The target is a DUF3135 domain-containing protein from Saccharospirillaceae.

Target sequence: MSVTTWDPTQKPNHPELTRVRGWTAQAWPSADALVQLSDDDRHTLQAWITLDWTLWEPVISQLTASELVHLMQLMTLAEGHIGGCDAGAKSTVIHAFRQHKAKFGAPDKELVRWIKANTQNRFLPYGPVL

Starting antibody Fv, with its heavy and light chains each numbered sequentially: VH: QVQLQQPGTDLVKPGASVKLSCKASGYTFTVGFMHWVKQRPGQGLEWIGNINLKAGSTNQNEKFKNKATLTVDKSSSTAYMHLSSLTSEDSAVYYCAIDDDDIQYWGQGTTLTVSS VL: DIVMTQSQKFMSTSVGDRVSVTCKASQNVEFFVAWYQQKPGQSPKALIYSLSERHSGVPDRFTGSGSGTDFTLTISDVQSEDLTEYFCEQAYSETVTFGGGTKLEIK

Predicted complex (target, then binder):
């Protein structure tokens, strides 16, 4: 059994509401907007973007409709432009889409088309359909 | 008004190749994925793979890796599937399919007959 | 590949009945299950995606349910146009796979 030194810079294994609200206070209309993310933001996205619903639910369930849209935008762009954010069927975008549909109705068709235009992940935004 | 137009039939000889087409209308052909599905008579459905309409990258069923090649021509809004080294096992209906705004659209299928 | 098994090839029912078509996955596919209808001589028509979500224009009488490896398409108040074939499908893995189909017939 090897002993590892505690690393105070290790990121949390669960999403944090305050952090997510900080990101989702604004829209993410294009990859140009990603320049405002810090290195710490980028590493945090890498750690959180594939977390399952049981870890995301406590945060996503508290978001407003506009915050969910902004989260879908951010995570879509992160998958395409930030290394280590490939998410496939585990994408946070799918969690946010399902929550928006369940609580606020289906997201606007323009958002859906935007997501499909800005991803190479075949599962976005609905999850696997084919 | 989305329509996926496929030729109804194609008859080819064993050992030949064929290029099946799927022409989209009423759809923005730079969004989403075009899927291809095989159905032999009296048998179920087999997913062949898909192609990203914007990027041209593909995901394919390993079974069809050396049989099918998927491409797109954005200028004509047409997806293509090239099938090589045809045998009688390739005789089937081949569908293209795409989703748009929570609706899934399917072509009517091309019936390919491989016969000597 | 993940195998999707529809153990009943044929099921008898009557107009107005409630019928359930079952599907079993060879491993956990979470909620990534879809259901398709196919009438003779026609292309497949998508009914249900993501386990229980109806595609637009699909009547309320079609309901998807299940969990883990066991999935069900329920048709309430069966109509004559529903007497056709149904396929389940998983898209959880990199390779999409379909069930073998279940044909609904007049009792």

All structures and binding outcomes here are computed predictions, with no experimental measurements behind them.

## Candidate 1

Problem: Heavy Asp100, in CDR-H3, forms a salt bridge with target Arg113. What does the replacement Asp100Lys do?

Solution: It is predicted to weaken binding, so the starting design remains the parent sequence, the best so far. The complex cannot be modelled reliably, but a positive lysine would probably repel the arginine that aspartate attracts.

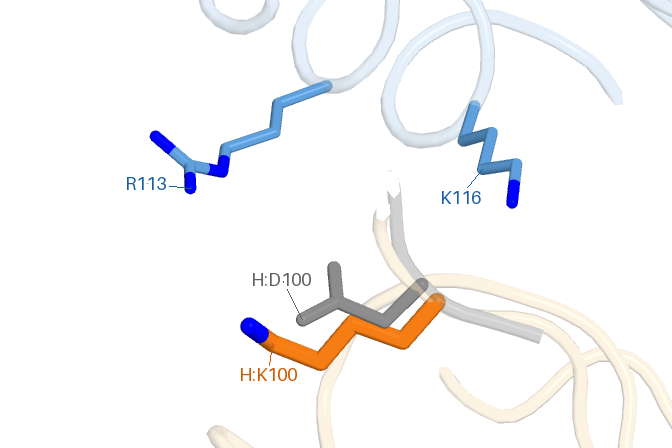
Heavy Asp100Lys near target Arg113 and Lys116, with the old side chain gray, the new one orange and target residues blue. Dashes in these pictures mark polar contacts in a single prediction; some don't hold up in repeat predictions, and the text doesn't count them.

## Candidate 2

Problem: Heavy Asp100Tyr puts a neutral aromatic residue in place of the same partner of target Arg113. How does it fare?

Solution: The result is a predicted loss, and the parent sequence stays. No dependable structure emerges. Since neutral and positive residues both fall short, losing the salt bridge is a likely shared cause.

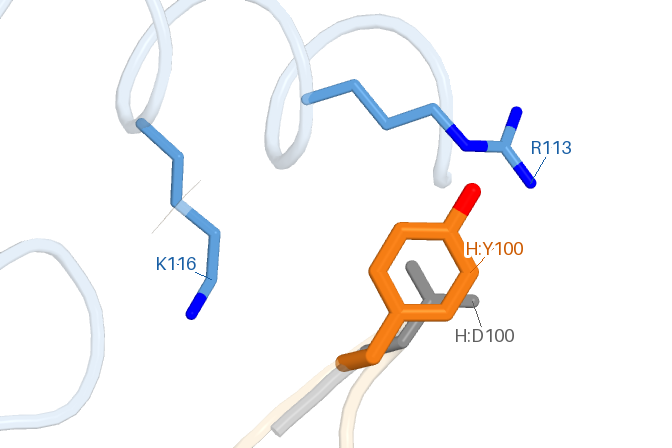
Heavy Asp100Tyr with target Arg113 and Lys116.

## Candidate 3

Problem: Heavy Val31 in CDR-H1 rests against target Lys116, while heavy Ala55 in CDR-H2 only grazes target Gln120. What follows from Val31Ile and Ala55Phe together?

Solution: The pair is predicted to strengthen binding greatly and enters the parent sequence. Heavy Ile31 still meets target Lys116, and heavy Phe55 covers target Thr119 and Gln120. Light Phe32 and Tyr92 pick up target Phe123 and Ala89, respectively, although heavy Asn52 and Asp102 lose hydrogen bonds. The larger hydrophobic side chains probably bury more surface, but neither can be credited alone.

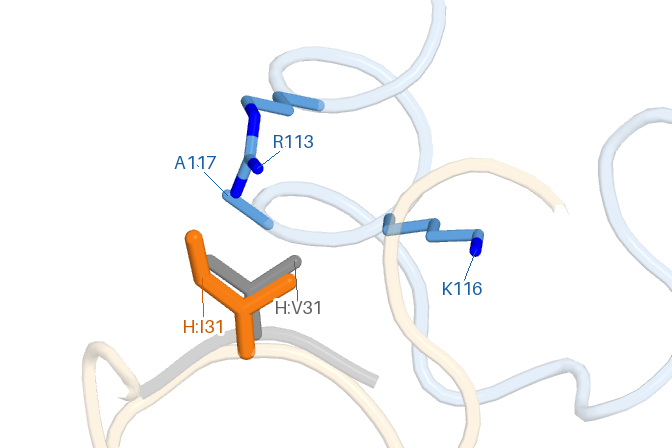
Heavy Val31Ile with target Arg113, Lys116 and Ala117.

## Candidate 4

Problem: Heavy Asp100 and Asp101 both form salt bridges with target Arg113, and light framework Tyr49 lies against target Tyr126. What comes of heavy Asp100Thr, heavy Asp101Pro and light Tyr49Ala?

Solution: A large predicted loss leaves the parent sequence unchanged. Heavy Thr100 hydrogen-bonds through its backbone to target Tyr126, heavy Pro101 meets target Lys109 and Val112, and light Ala49 scarcely reaches target Val129. Heavy Asp102 gains a salt bridge to target Lys109, apparently too little to offset the lost arginine pairing and aromatic packing.

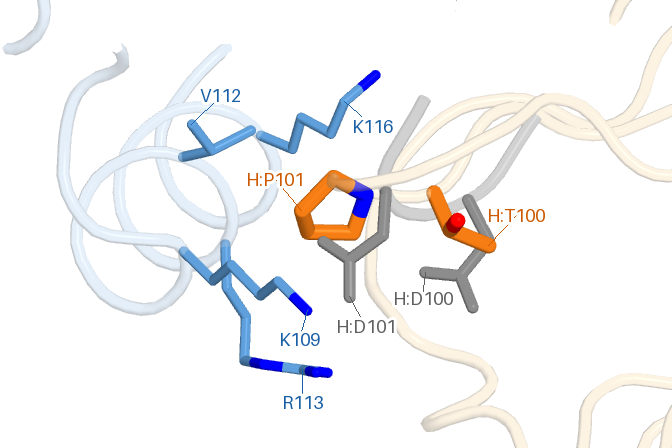
Heavy Asp101Pro and Asp100Thr with target Lys109, Val112, Arg113 and Lys116.

## Candidate 5

Problem: Heavy Ile31 touches target Lys116, light Phe31 in CDR-L1 lies on target Ile94 and Arg98, and light Glu53 in CDR-L2 pairs with target Lys101. How do heavy Ile31Trp, light Phe31Tyr and light Glu53Val affect the complex?

Solution: They are predicted to destabilize it severely and are dropped. The binding arrangement is too uncertain to assign contacts. Crowding by tryptophan or removal of the light-chain salt bridge could contribute.

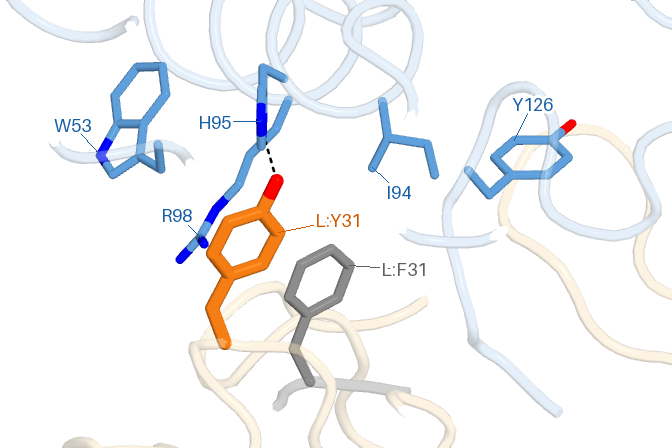
Light Phe31Tyr with target Trp53, Ile94, His95, Arg98 and Tyr126.

## Candidate 6

Problem: Heavy Ser57 in CDR-H2 hydrogen-bonds to target Gln120. What is the effect of Ser57Asn?

Solution: It brings a predicted gain and is carried forward. Heavy Asn57 nestles against target Gln120 and hydrogen-bonds to its backbone. Nearby, heavy Phe55 reaches target Asn118, and heavy Asn59 meets target Arg122. The longer amide side chain may seat the loop more closely.

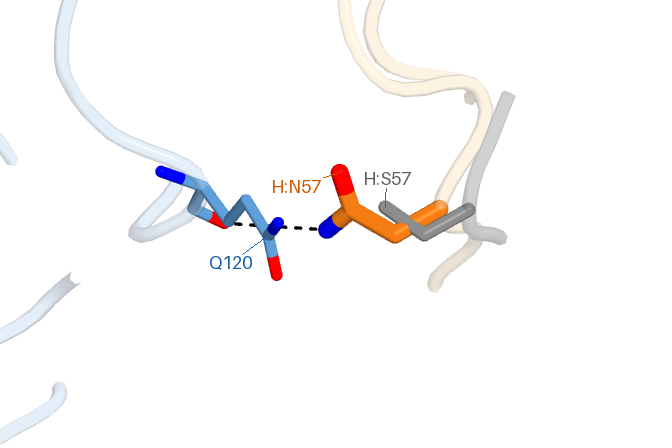
Heavy Ser57Asn beside target Gln120.

## Candidate 7

Problem: Light Ser93 in CDR-L3 uses its backbone to hydrogen-bond to target Arg122. What happens with Ser93Gly?

Solution: This replacement is predicted to stabilize the complex and joins the parent sequence. Glycine keeps the same bond, so the contacts do not explain the gain. Its greater backbone freedom might ease strain in the loop.

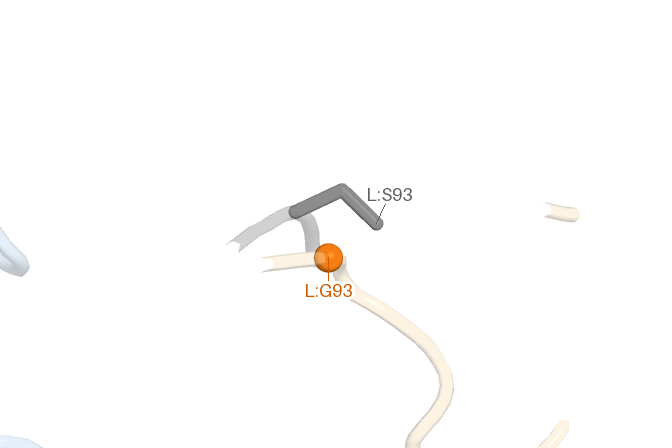
Light Ser93Gly, with no target residue close enough to be drawn.

## Candidate 8

Problem: Heavy Phe33 in CDR-H1 packs against target Asn121 and Arg122. How does Phe33Ser compare?

Solution: Binding is predicted to weaken, so phenylalanine stays. Serine makes no lasting target contact, and light Glu89 loses touch with target Leu130. The ring probably supplies a broad packing surface that a small polar residue cannot.

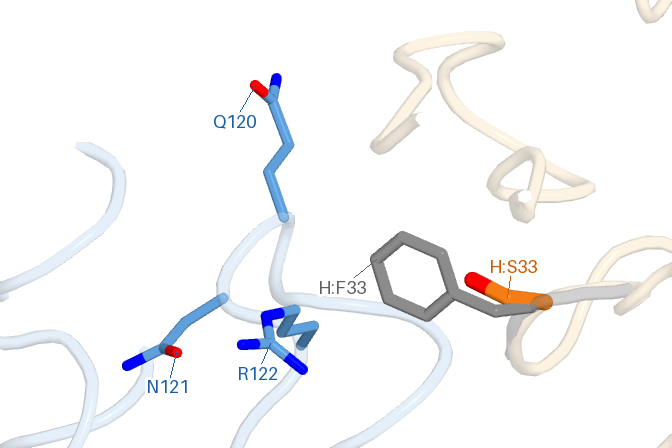
Heavy Phe33Ser with target Gln120, Asn121 and Arg122.

## Candidate 9

Problem: Heavy Gly32 in CDR-H1 just brushes target Lys116. What does adding a side chain through Gly32Ile do?

Solution: The predicted loss is large, and glycine is retained. With no reliable model of the complex, the cause is uncertain, but a branched side chain may crowd or reshape the loop.

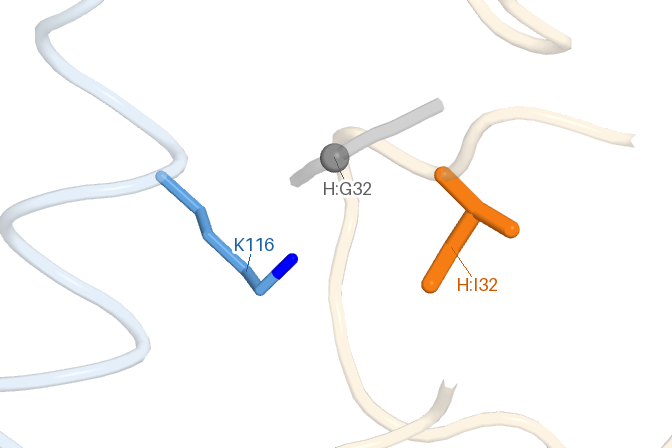
Heavy Gly32Ile near target Lys116.

## Candidate 10

Problem: Heavy His35 in CDR-H1 contacts target Leu130, heavy Asn52 in CDR-H2 hydrogen-bonds to the backbone of target Thr119, and light Tyr92 in CDR-L3 touches target Ala89. What results from heavy His35Tyr, heavy Asn52Phe and light Tyr92Trp?

Solution: Together they are predicted to weaken binding sharply, and none is kept. Heavy Tyr35 and light Trp92 retain the old partners, while heavy Phe52 trades the hydrogen bond for packing against target Thr119 and Gln120. Heavy Lys54 loses its bond to target Ala117, and heavy Phe55 leaves target Asn118 and Thr119. Despite some new contacts elsewhere, the added bulk may displace CDR-H2.

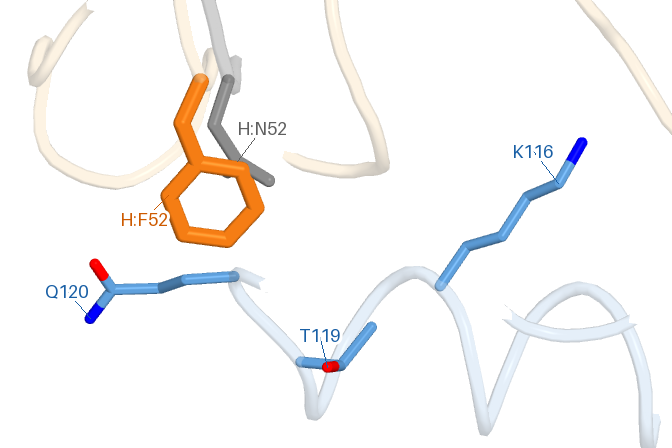
Heavy Asn52Phe with target Lys116, Thr119 and Gln120.

## Candidate 11

Problem: Light Glu30 in CDR-L1 has no consistent target partner. In CDR-L2, light Glu53 forms a salt bridge with target Lys101, and light His55 skims target Val129. How do Glu30Arg, Glu53Asp and His55Leu fare?

Solution: A predicted gain brings all three into the parent sequence. Light Arg30 hydrogen-bonds to the backbone of target Ala89, light Asp53 keeps the salt bridge and adds a hydrogen bond to target Tyr126, and light Leu55 remains marginal. Heavy Asp99 also gains bonds to the backbone of target Val129 and Leu130. These added polar contacts plausibly explain the gain, though each replacement's share is unknown.

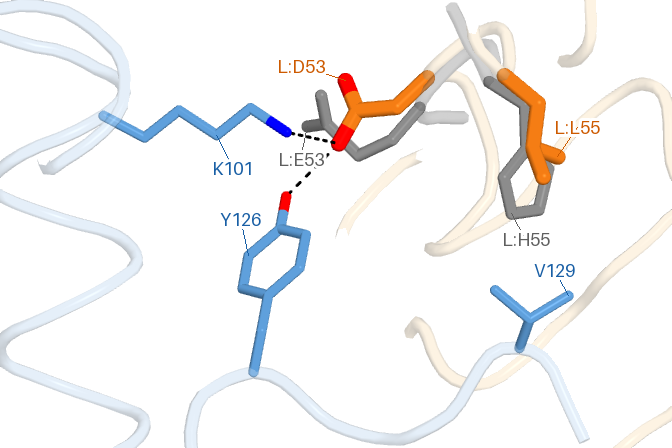
Light Glu53Asp and His55Leu with target Lys101, Tyr126 and Val129.

## Candidate 12

Problem: Heavy Asp99 in CDR-H3 hydrogen-bonds through its backbone to target Lys116. It also touches target Val129 and bonds to the backbone of target Val129 and Leu130. What does Asp99Asn change?

Solution: Predicted binding is about the same, and the parent sequence stands. Asparagine keeps the packing but loses the hydrogen bonds. New contacts from heavy Asp101 to target Tyr126 and from light Ala91 to target Pro128 may compensate.

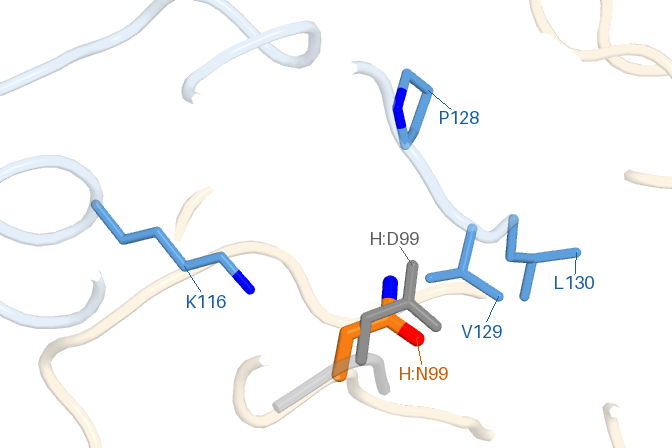
Heavy Asp99Asn with target Lys116, Pro128, Val129 and Leu130.

## Candidate 13

Problem: Heavy Asn59 in CDR-H2 leans on target Arg122. What follows from Asn59Tyr?

Solution: The replacement is predicted to be roughly neutral and is not adopted. Tyrosine keeps that contact and hydrogen-bonds to the backbone of target Gln120, while heavy Asp99 loses its bond to target Leu130. The changes may cancel out.

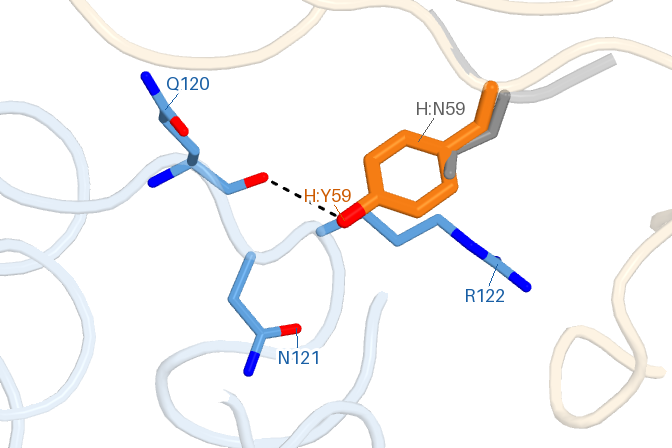
Heavy Asn59Tyr with target Gln120, Asn121 and Arg122.

## Candidate 14

Problem: Heavy Gly32 makes only glancing contact with the positively charged target Lys116. How does Gly32Glu affect the complex?

Solution: It is predicted to destabilize the complex greatly, so glycine stays. Glutamate does form a salt bridge with the lysine, but heavy Phe33 loses target Asn121, and heavy Asn52 and Asn57 lose their bonds to the target backbone. Since isoleucine also fares badly, this position probably needs glycine's small size or flexibility.

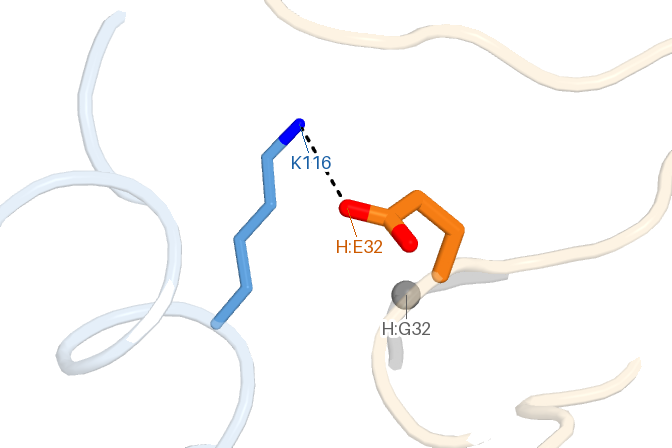
Heavy Gly32Glu beside target Lys116.

## Candidate 15

Problem: Heavy Phe55 spans target Asn118, Thr119 and Gln120, and heavy Asp102 in CDR-H3 forms a salt bridge with target Lys109. What do Phe55Leu and Asp102Tyr do together?

Solution: They give a predicted loss and are set aside. Heavy Tyr102 contacts target Phe97, Ala106, Val112 and Tyr126 and hydrogen-bonds to the backbone of target Pro107. However, the salt bridge is gone, heavy Leu55 reaches only target Gln120, and heavy Asn52 and Asp99 lose bonds to the target backbone. Those costs appear to outweigh the new packing.

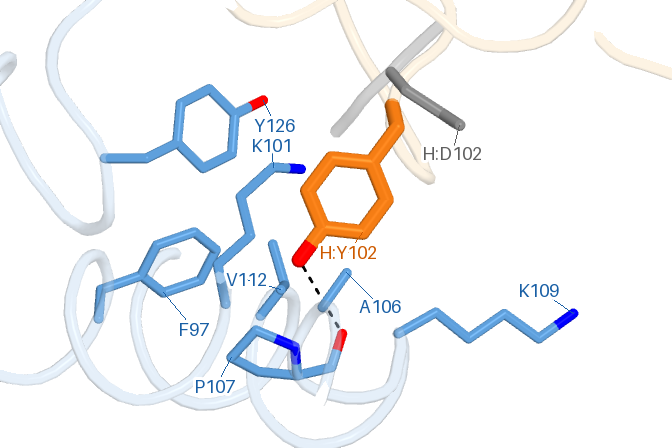
Heavy Asp102Tyr with target Phe97, Lys101, Ala106, Pro107, Lys109, Val112 and Tyr126.

## Candidate 16

Problem: Light Phe32 in CDR-L1 rests on target Phe123, Gly127 and Pro128, light Ser50 in CDR-L2 touches target Tyr126, and the backbone of light Gly93 bonds to target Arg122. What comes of Phe32Tyr, Ser50Trp and Gly93Glu?

Solution: Binding is predicted to weaken greatly, and the parent sequence is kept. Light Tyr32 exchanges target Phe123 for Ala89, light Trp50 spreads over target Phe97, Arg98, Tyr126 and Gly127, and light Glu93 preserves the backbone bond. Meanwhile, heavy Asp102 loses its salt bridge, and light Arg30 and Ala91 lose hydrogen bonds to target Ala89 and Arg122, respectively. The larger residues may push these polar contacts out of alignment.

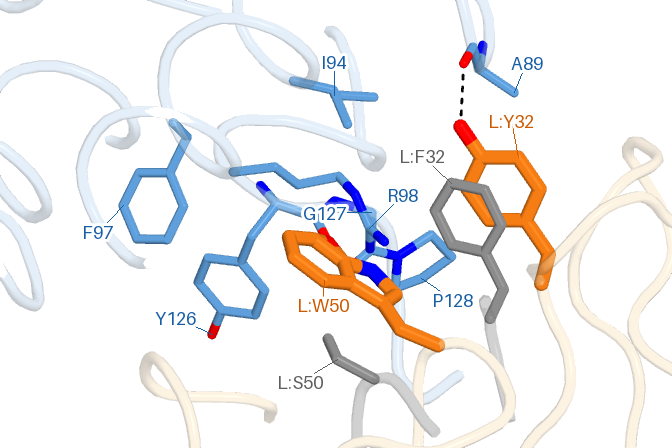
Light Phe32Tyr and Ser50Trp with target Ala89, Ile94, Phe97, Arg98, Tyr126, Gly127 and Pro128.

## Candidate 17

Problem: Heavy Asn57 touches target Gln120 and bonds to its backbone, while heavy Asp100 pairs with target Arg113. How does combining Asn57Ser with Asp100Glu turn out?

Solution: The outcome is a predicted loss, and neither is carried forward. Heavy Glu100 keeps the salt bridge, and heavy Ser57 bonds to target Gln120, though no longer to its backbone. Heavy Asn52 and Asp99 lose hydrogen bonds, and heavy Asp102 loses its salt bridge. Undoing the earlier Ser57Asn gain probably contributes, leaving glutamate's own effect unresolved.

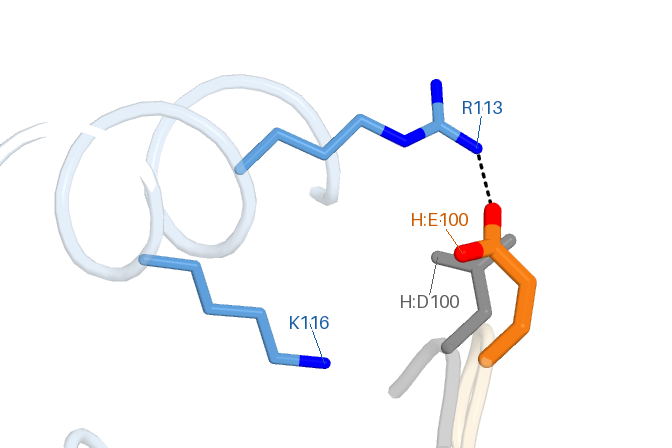
Heavy Asp100Glu with target Arg113 and Lys116.

## The final design

Candidate 11 is the best overall, with a large predicted gain over the start. It carries heavy Val31Ile, Ala55Phe and Ser57Asn, plus light Glu30Arg, Glu53Asp, His55Leu and Ser93Gly.

Final sequence: VH: QVQLQQPGTDLVKPGASVKLSCKASGYTFTIGFMHWVKQRPGQGLEWIGNINLKFGNTNQNEKFKNKATLTVDKSSSTAYMHLSSLTSEDSAVYYCAIDDDDIQYWGQGTTLTVSS VL: DIVMTQSQKFMSTSVGDRVSVTCKASQNVRFFVAWYQQKPGQSPKALIYSLSDRLSGVPDRFTGSGSGTDFTLTISDVQSEDLTEYFCEQAYGETVTFGGGTKLEIK

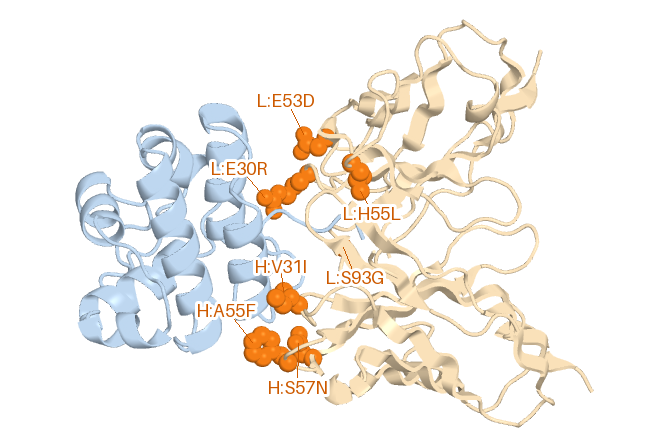
The whole final complex, with the target pale blue, the binder pale orange and side chains that differ from the start as orange spheres.

## What this target wants

The predictions favor acidic residues facing the target's basic helical surface: heavy Asp100 for target Arg113, heavy Asp101 and Asp102 for target Lys109, and light Asp53 for target Lys101. The charge on heavy Asp99 appears dispensable.

Along target Lys116 to Arg122, they favor hydrophobic packing from heavy Ile31, Phe33 and Phe55, with heavy Asn52, Lys54 and Asn57 hydrogen-bonding to the target backbone. Light Phe31 supplies a ring for target Ile94 and Arg98, and light Arg30 reaches the backbone of target Ala89. Light Phe32, Tyr49 and Val96 join heavy His35 in cradling the target's tail, from Phe123 to Leu130.

Glycine is preferred at heavy position 32 and light position 93. The predictions argue against removing the acid at heavy position 100 or the ring at heavy position 33, and against adding bulk or a new salt bridge at the expense of established bonds to the target backbone.